# Nanobody recognition of a four-helix bundle

The target is a four-helix bundle protein from Clostridiaceae, possibly one domain of a larger chain. Its site spans two helical stretches and a loop, with aromatic and aliphatic side chains bordered by charged ones.

Target sequence: MVIEKRVTDFDSLFPEDVNQYYDIANKFLNLSTEDHLTAFQISKKAWVLSDRWANIAANAGKLALKEKFNKTDLKDYCYRKYRQMQYIHEFTRMLWNKGEQESREKRIGM

Starting nanobody: QVQLVESGGGLVQAGGSLRLSCAASGSTISDSFMGWYRQAPGKQRELVAAILGDLGTYYADSVKGRFTLSRDNAKNTVYLQMNSLKPEDTAVYYCNVFSGGRYWGQGTQVTVSS

Modelled complex:
Amino acid sequence: MVIEKRVTDFDSLFPEDVNQYYDIANKFLNLSTEDHLTAFQISKKAWVLSDRWANIAANAGKLALKEKFNKTDLKDYCYRKYRQMQYIHEFTRMLWNKGEQESREKRIGM
Amino acid sequence: QVQLVESGGGLVQAGGSLRLSCAASGSTISDSFMGWYRQAPGKQRELVAAILGDLGTYYADSVKGRFTLSRDNAKNTVYLQMNSLKPEDTAVYYCNVFSGGRYWGQGTQVTVSS
């Protein structure tokens, strides 16, 4: 048994947001450090997704009560998604900024 | 408050190996995103490798296949196994955790001689 299934498996509650979460995470895991354009695209999407997960997390208490889930477990799940999108955003922004600085230096050196 | 202590740096000949450790206190790393960054003199800091919870591990192009990032949740520690070291890997290596905020260690020097 490779994947443990628990009452805390909340992916099915947010199918579209989870799909986008995994899409961006996979793009990040395969990102070449030299692909600054893709880094920019991931950074923008990760920022948007972090905001959406922050909103989902803000409503997690009401959803847990309504659907009879453990409140702490659902909040922790949502917060982890939010934090991961923030981390991906910050790293890809650093990578994109490095590419912008290199491009400016080449133009100035011309 | 989260505190990070890096260790395992040193001087090694090209082709050699080192294992860096980052022990965390004040937070449980199993819920966190952790990574290793490095900074060579006169260069910008760059991400080397990062654990993304259960999703997997990211490696920069320059270290793929040579470096392995792992986590020991019981010891609240991440490890960076660095094999086939090159002079270009010379830098100060920093552990970073993102858990309610971003926290950095003091860094550990890695020097790879030709």

Numbering is sequential along each chain rather than following an antibody scheme. All structures and binding outcomes are computed, and none has been measured.

Initially, the binder's CDR2 covers target Y21, Y22, F28, L29 and L31, while CDR1 and CDR3 meet the helix bearing target R80, Y87 and E90. Mutations are always in the binder, and each variant is built on and compared with the working design, the best so far.

## The loops around target Y87

F98->Q + G100->W is evaluated for its effect on binding, and the prediction is favorable. The contacts do not explain why: in CDR3, F98 rests on target Q86 and Y87 whereas glutamine only grazes R83 and Y87, and W100 finds no stable partner. The pair enters the working design.

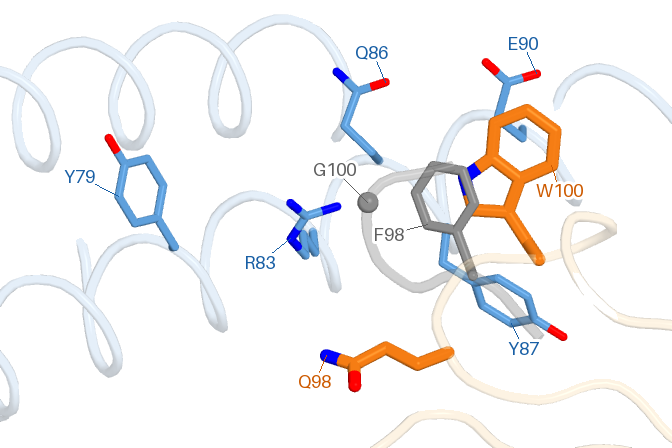
F98->Q + G100->W near target Q86 and Y87, with old side chains gray, new ones orange and target residues blue. Throughout, dashed lines are the polar contacts of just the one model drawn; some don't hold up in repeat predictions, and the text doesn't count them.

For F33->L + A50->G + L52->K, we would expect much weaker binding than the working design's. No reliable pose emerges. Binder F33 normally lies against target Q84 and Y87, and L52 against F28 and L29. A charge on that nonpolar patch is a plausible cause, though the mutations are not separated.

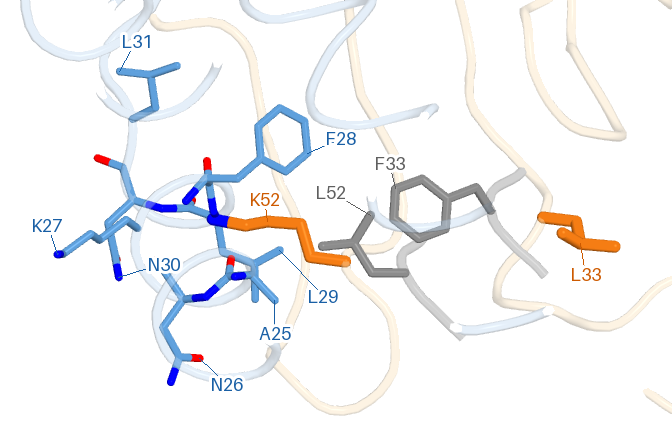
L52->K and F33->L, laid onto the earlier pose, near target F28 and L29.

The predicted affinity of D31->E + F33->V + Y58->F comes out ahead. The longer E31 forms a salt bridge with target R80, and V33 keeps the contacts with Q84 and Y87. Binder F58 gives up a hydrogen bond to target T33 but packs against it, along with F28, L29, L31 and F91. Binder L52 also gains target I88, and the S99 backbone bonds to R83. All three mutations are carried forward, with the credit undivided.

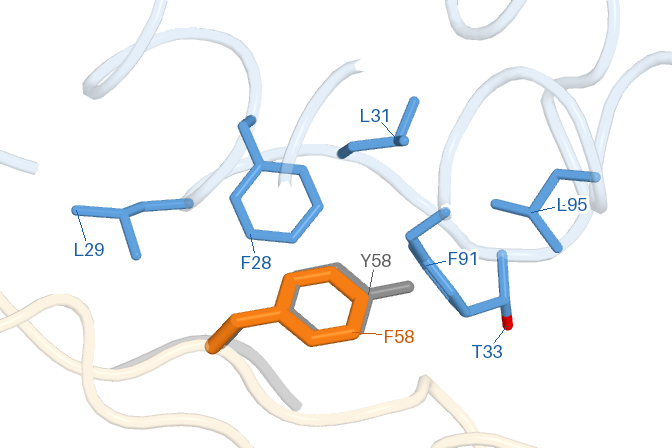
Y58->F among target F28, L29, L31, T33 and F91.

## CDR2 and the hydrophobic face

Carrying V33->F + L55->F, the binder is predicted to attach less firmly. Binder F33 adds target I88, and F55 adds A25 to its Y21 and Y22 contacts, but L52 loses I88. The larger rings may displace useful packing. The working design stands.

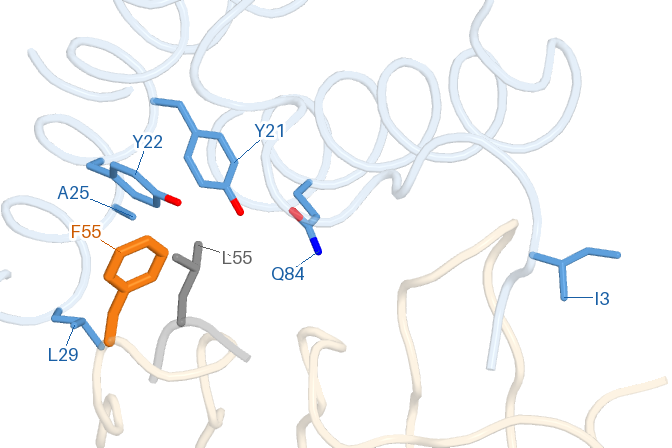
L55->F beside target Y21, Y22 and A25.

The computed verdict on L55->F + F58->Y + R102->K is strongly unfavorable. Binder F55 trades target Y21 for A25, N26 and L29, while Y58 loses T33 and F91. Binder K102 preserves the salt bridge to target E90, so the CDR2 changes are the likelier cause. New contacts from binder Y37 to target M94 and A50 to F91 do not compensate.

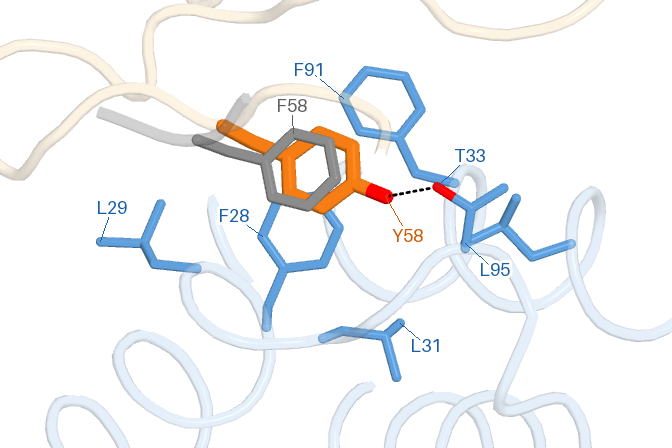
F58->Y near target F28, L31, T33 and F91.

With E31->L + L55->F + Q98->Y, binding is expected to be on par with the working design's. Binder L31 forfeits the bridge to target R80, and F55 again leaves Y21. Binder Y98, however, keeps target Y87 and hydrogen-bonds to E90, and L47 gains Y87. Gains and losses may cancel, and the variant is not adopted.

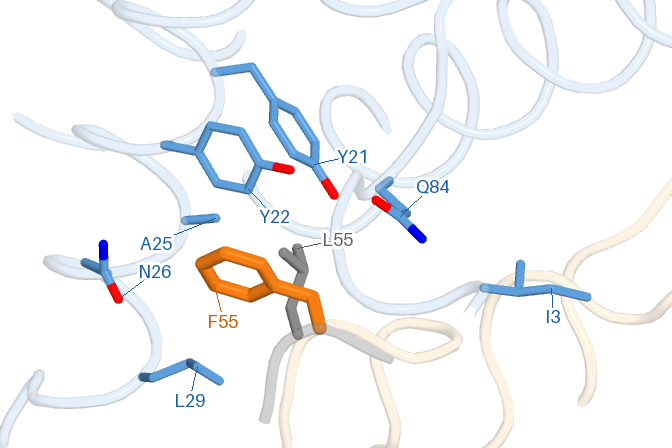
L55->F near target Y22, A25, N26 and L29.

In modelled affinity, G53->A + D54->M + G56->S comes out far behind. The binder cannot be placed with confidence, although the original residues at most brush target Q84 and L29. Glycine permits backbone angles that other residues resist, so the CDR2 turn may depend on it.

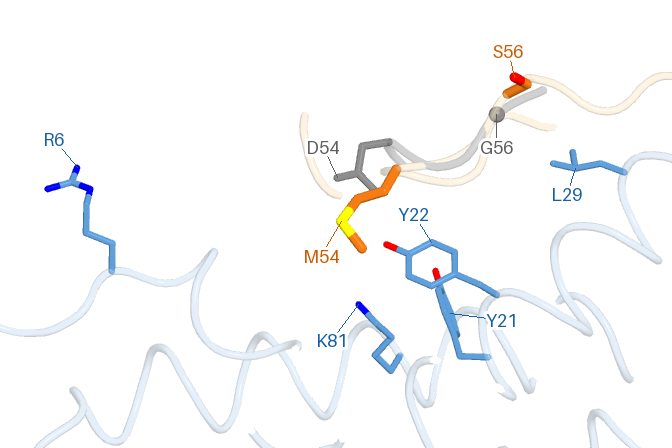
D54->M and G56->S near target Y21, Y22 and L29.

Bearing D54->L + F58->Y, the binder is expected to hold much less firmly. Neither residue at binder position 54 makes lasting contact, and Y58 keeps the phenylalanine's partners while adding a hydrogen bond to the target L31 backbone. These contacts leave the loss unexplained. Aspartate might support the loop, or the hydroxyl might be costly to bury.

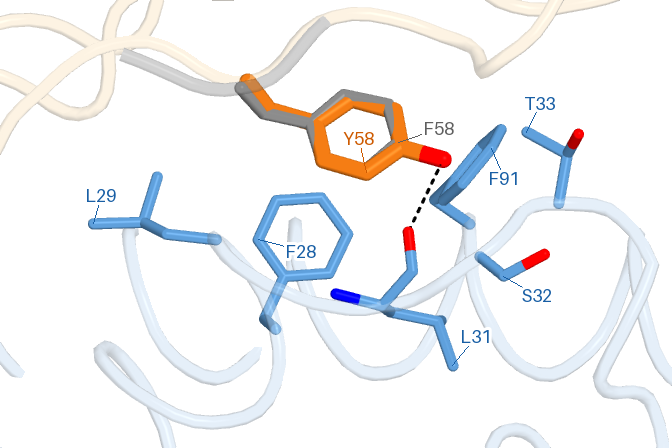
F58->Y beside target L31, S32 and T33.

The predicted effect of V33->L + F58->H is highly unfavorable. The model settles on no dependable pose. Histidine puts a smaller, polar ring where binder F58 meets target F28, L29, L31 and F91, but leucine may also fit poorly against target Q84 and Y87.

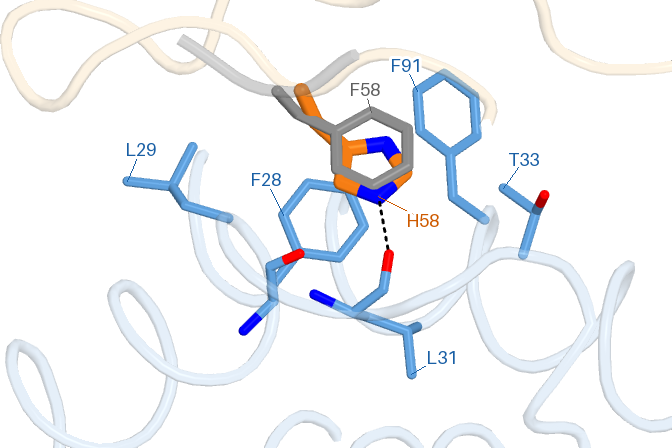
F58->H among target F28, L29, L31 and F91.

For L52->N + Q98->V, we would expect binding far weaker than the working design's. The pose is again uncertain. Binder Q98 contacts target Y87, while L52 spans F28, L29 and I88, whose side chains offer an asparagine amide no hydrogen-bonding partner.

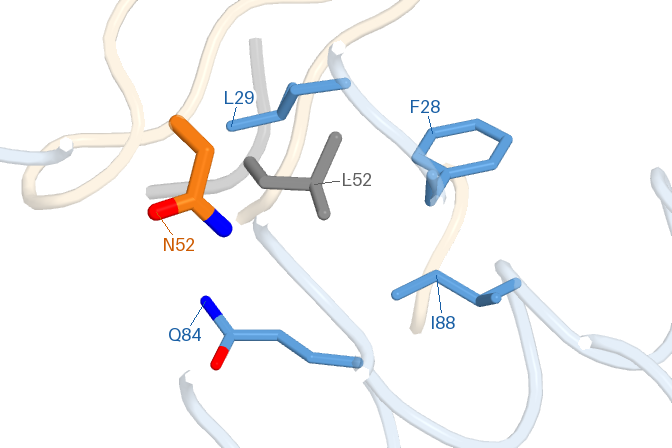
L52->N, laid onto the earlier pose, near target F28, L29 and I88.

The computed affinity of E31->Y + L52->R + L55->I falls well behind. No credible complex is found. The mutations remove the acid facing target R80, reshape the side chain on Y21 and Y22, and bring charge to F28, L29 and I88. The lysine, asparagine and arginine variants together suggest that binder position 52 should be nonpolar.

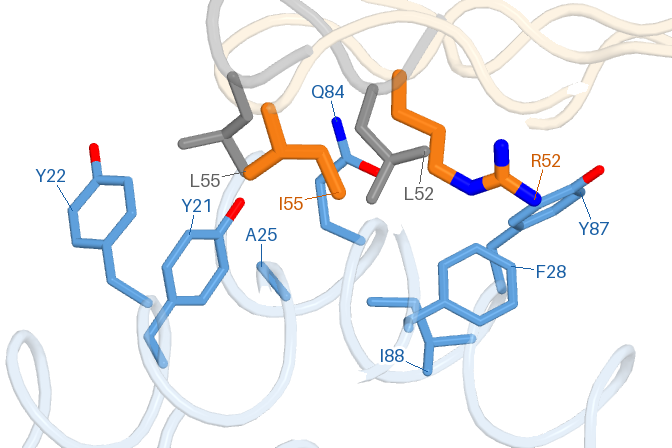
L55->I and L52->R near target Y21, Y22, F28 and I88.

With L52->P + D54->E + N96->D + S99->N, the binder is predicted to attach less firmly. Nonpolar P52 retains target F28 and L29 but misses I88, and N99 lacks the backbone bond to R83. Binder E54 and D96 make only glancing contacts. The lost interactions could account for the decline, and the working design is unchanged.

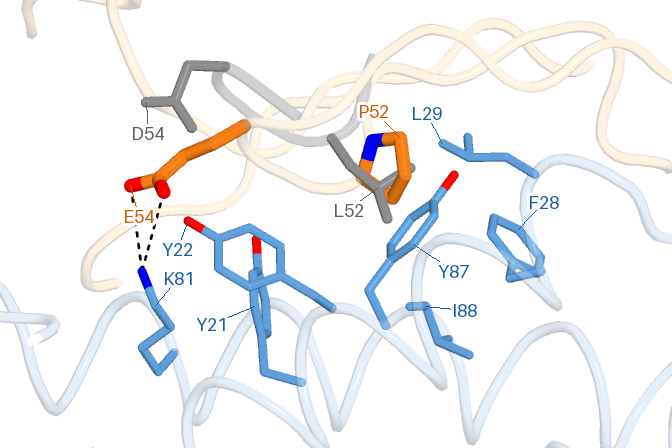
L52->P and D54->E near target F28, L29, K81 and I88.

## CDR1, CDR3 and the surrounding surface

E31->D + V33->F + Q98->P + S99->I receives a favorable prediction. The pose shifts. Binder F33 extends to target I88 and F91, P98 adds E90 and F91 to its Y87 contact, and I99 exchanges the R83 bond for packing on Y87. Binder D31 loses its bridge to target R80 but bonds to Q84 through the backbone.

Elsewhere, binder Y37 meets target M94, E46 pairs with K98, A50 moves from Y87 to F28, and R102 releases E90. Since V33->F also featured in a variant predicted to be weaker, its value probably depends on context. All four mutations join the working design.

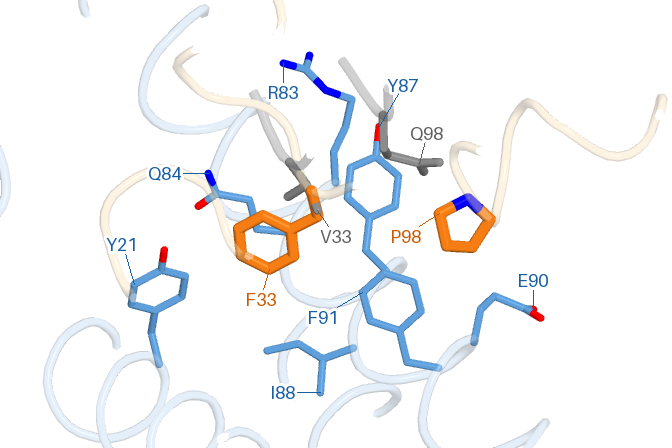
V33->F and Q98->P near target Y87, I88, E90 and F91.

For M34->V + F58->K + I99->S, expected binding is much weaker than the working design's. The placement is unreliable. Binder M34 only skims target F91 and I99 rests on Y87, while F58 covers F28, L31 and T33. Replacing that ring with a flexible cation is a likely liability, though it is not isolated.

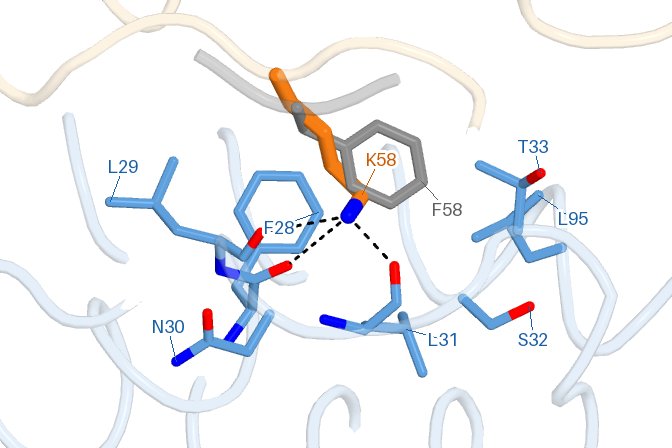
F58->K near target F28, L31 and T33.

The modelled affinity of F33->S + I99->S + W100->D comes out ahead. Binder S33 hydrogen-bonds to target Q84 while still touching Y87 and F91, and S99 gives up Y87. Where W100 hardly engages the target, D100 forms a salt bridge with R93, despite the like charge of nearby E90. Binder L52 gains target A25 and Q84, and L47 gains L95, though A50 loses F28. A smaller residue 33 may let CDR2 settle closer. The set is carried forward.

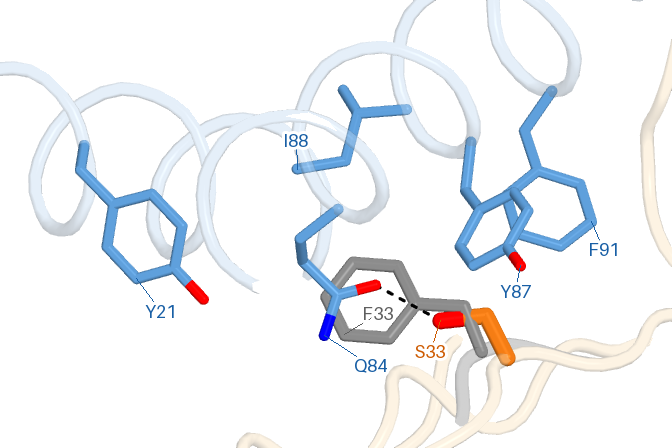
F33->S beside target Q84, Y87 and F91.

Carrying S32->K + S33->K + F58->Y, the binder is predicted to attach far less firmly. No convincing pose remains. Two long cations replace the serines near target Y87, removing the hydroxyl that bonds to Q84. Tyrosine also returns at binder position 58, over target F28, L31 and T33, so the cause cannot be pinned on one change.

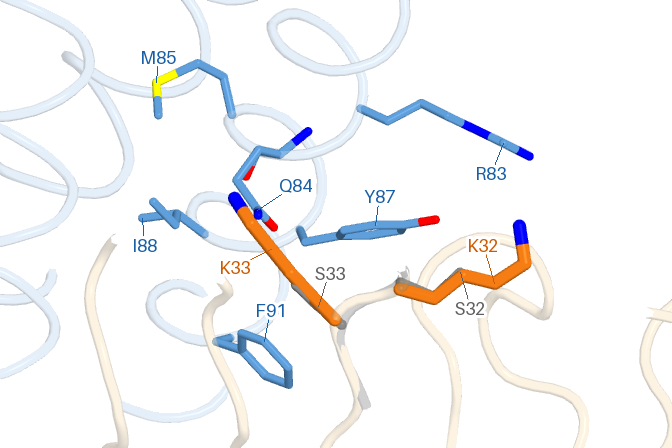
S33->K and S32->K, laid onto the earlier pose, near target Q84, Y87 and F91.

## What the target asks of a binder

The best design overall is the F33->S + I99->S + W100->D variant. It differs from the start by F33->S + Y58->F + F98->P + G100->D and is predicted to bind far better, with a confidently modelled interface.

Final nanobody: QVQLVESGGGLVQAGGSLRLSCAASGSTISDSSMGWYRQAPGKQRELVAAILGDLGTFYADSVKGRFTLSRDNAKNTVYLQMNSLKPEDTAVYYCNVPSDGRYWGQGTQVTVSS

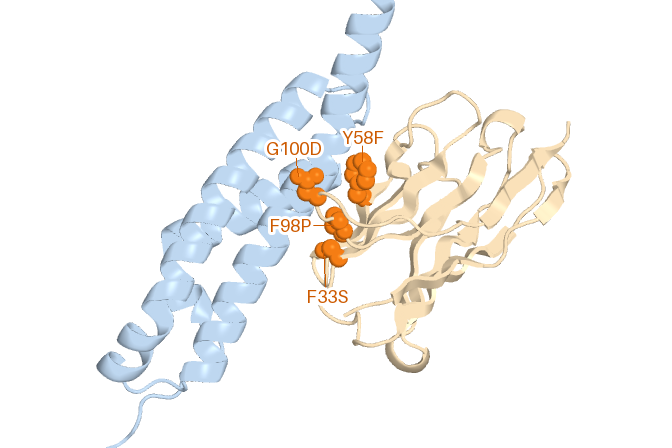
The final complex, with the target pale blue, the binder pale orange and side chains that differ from the start as orange spheres.

The predictions favor a hydrophobic CDR2: binder L52 among target F28, L29, I88 and F91, L55 on Y21 and Y22, and F58 on F28, L31 and T33. Around target Y87 they favor compact residues, with binder S33 bonding to Q84 and P98 packing on Y87 and F91, although position 33 also accommodates valine or phenylalanine in some settings.

The framework contributes nonpolar contacts from binder L47 to target F91 and L95, and from Y37 to M94. Acidic residues suit the rim, where binder D100 pairs with target R93, E46 pairs with K98, and D61 hydrogen-bonds to S32 and T33.

The predictions argue against polar or charged residues at binder position 52, tyrosine, histidine or lysine at 58, leucine or lysine at 33, and changes to the G53, D54 and G56 turn. Enlarging L55 brings no evident benefit. Because every variant combines mutations, these preferences remain inferences.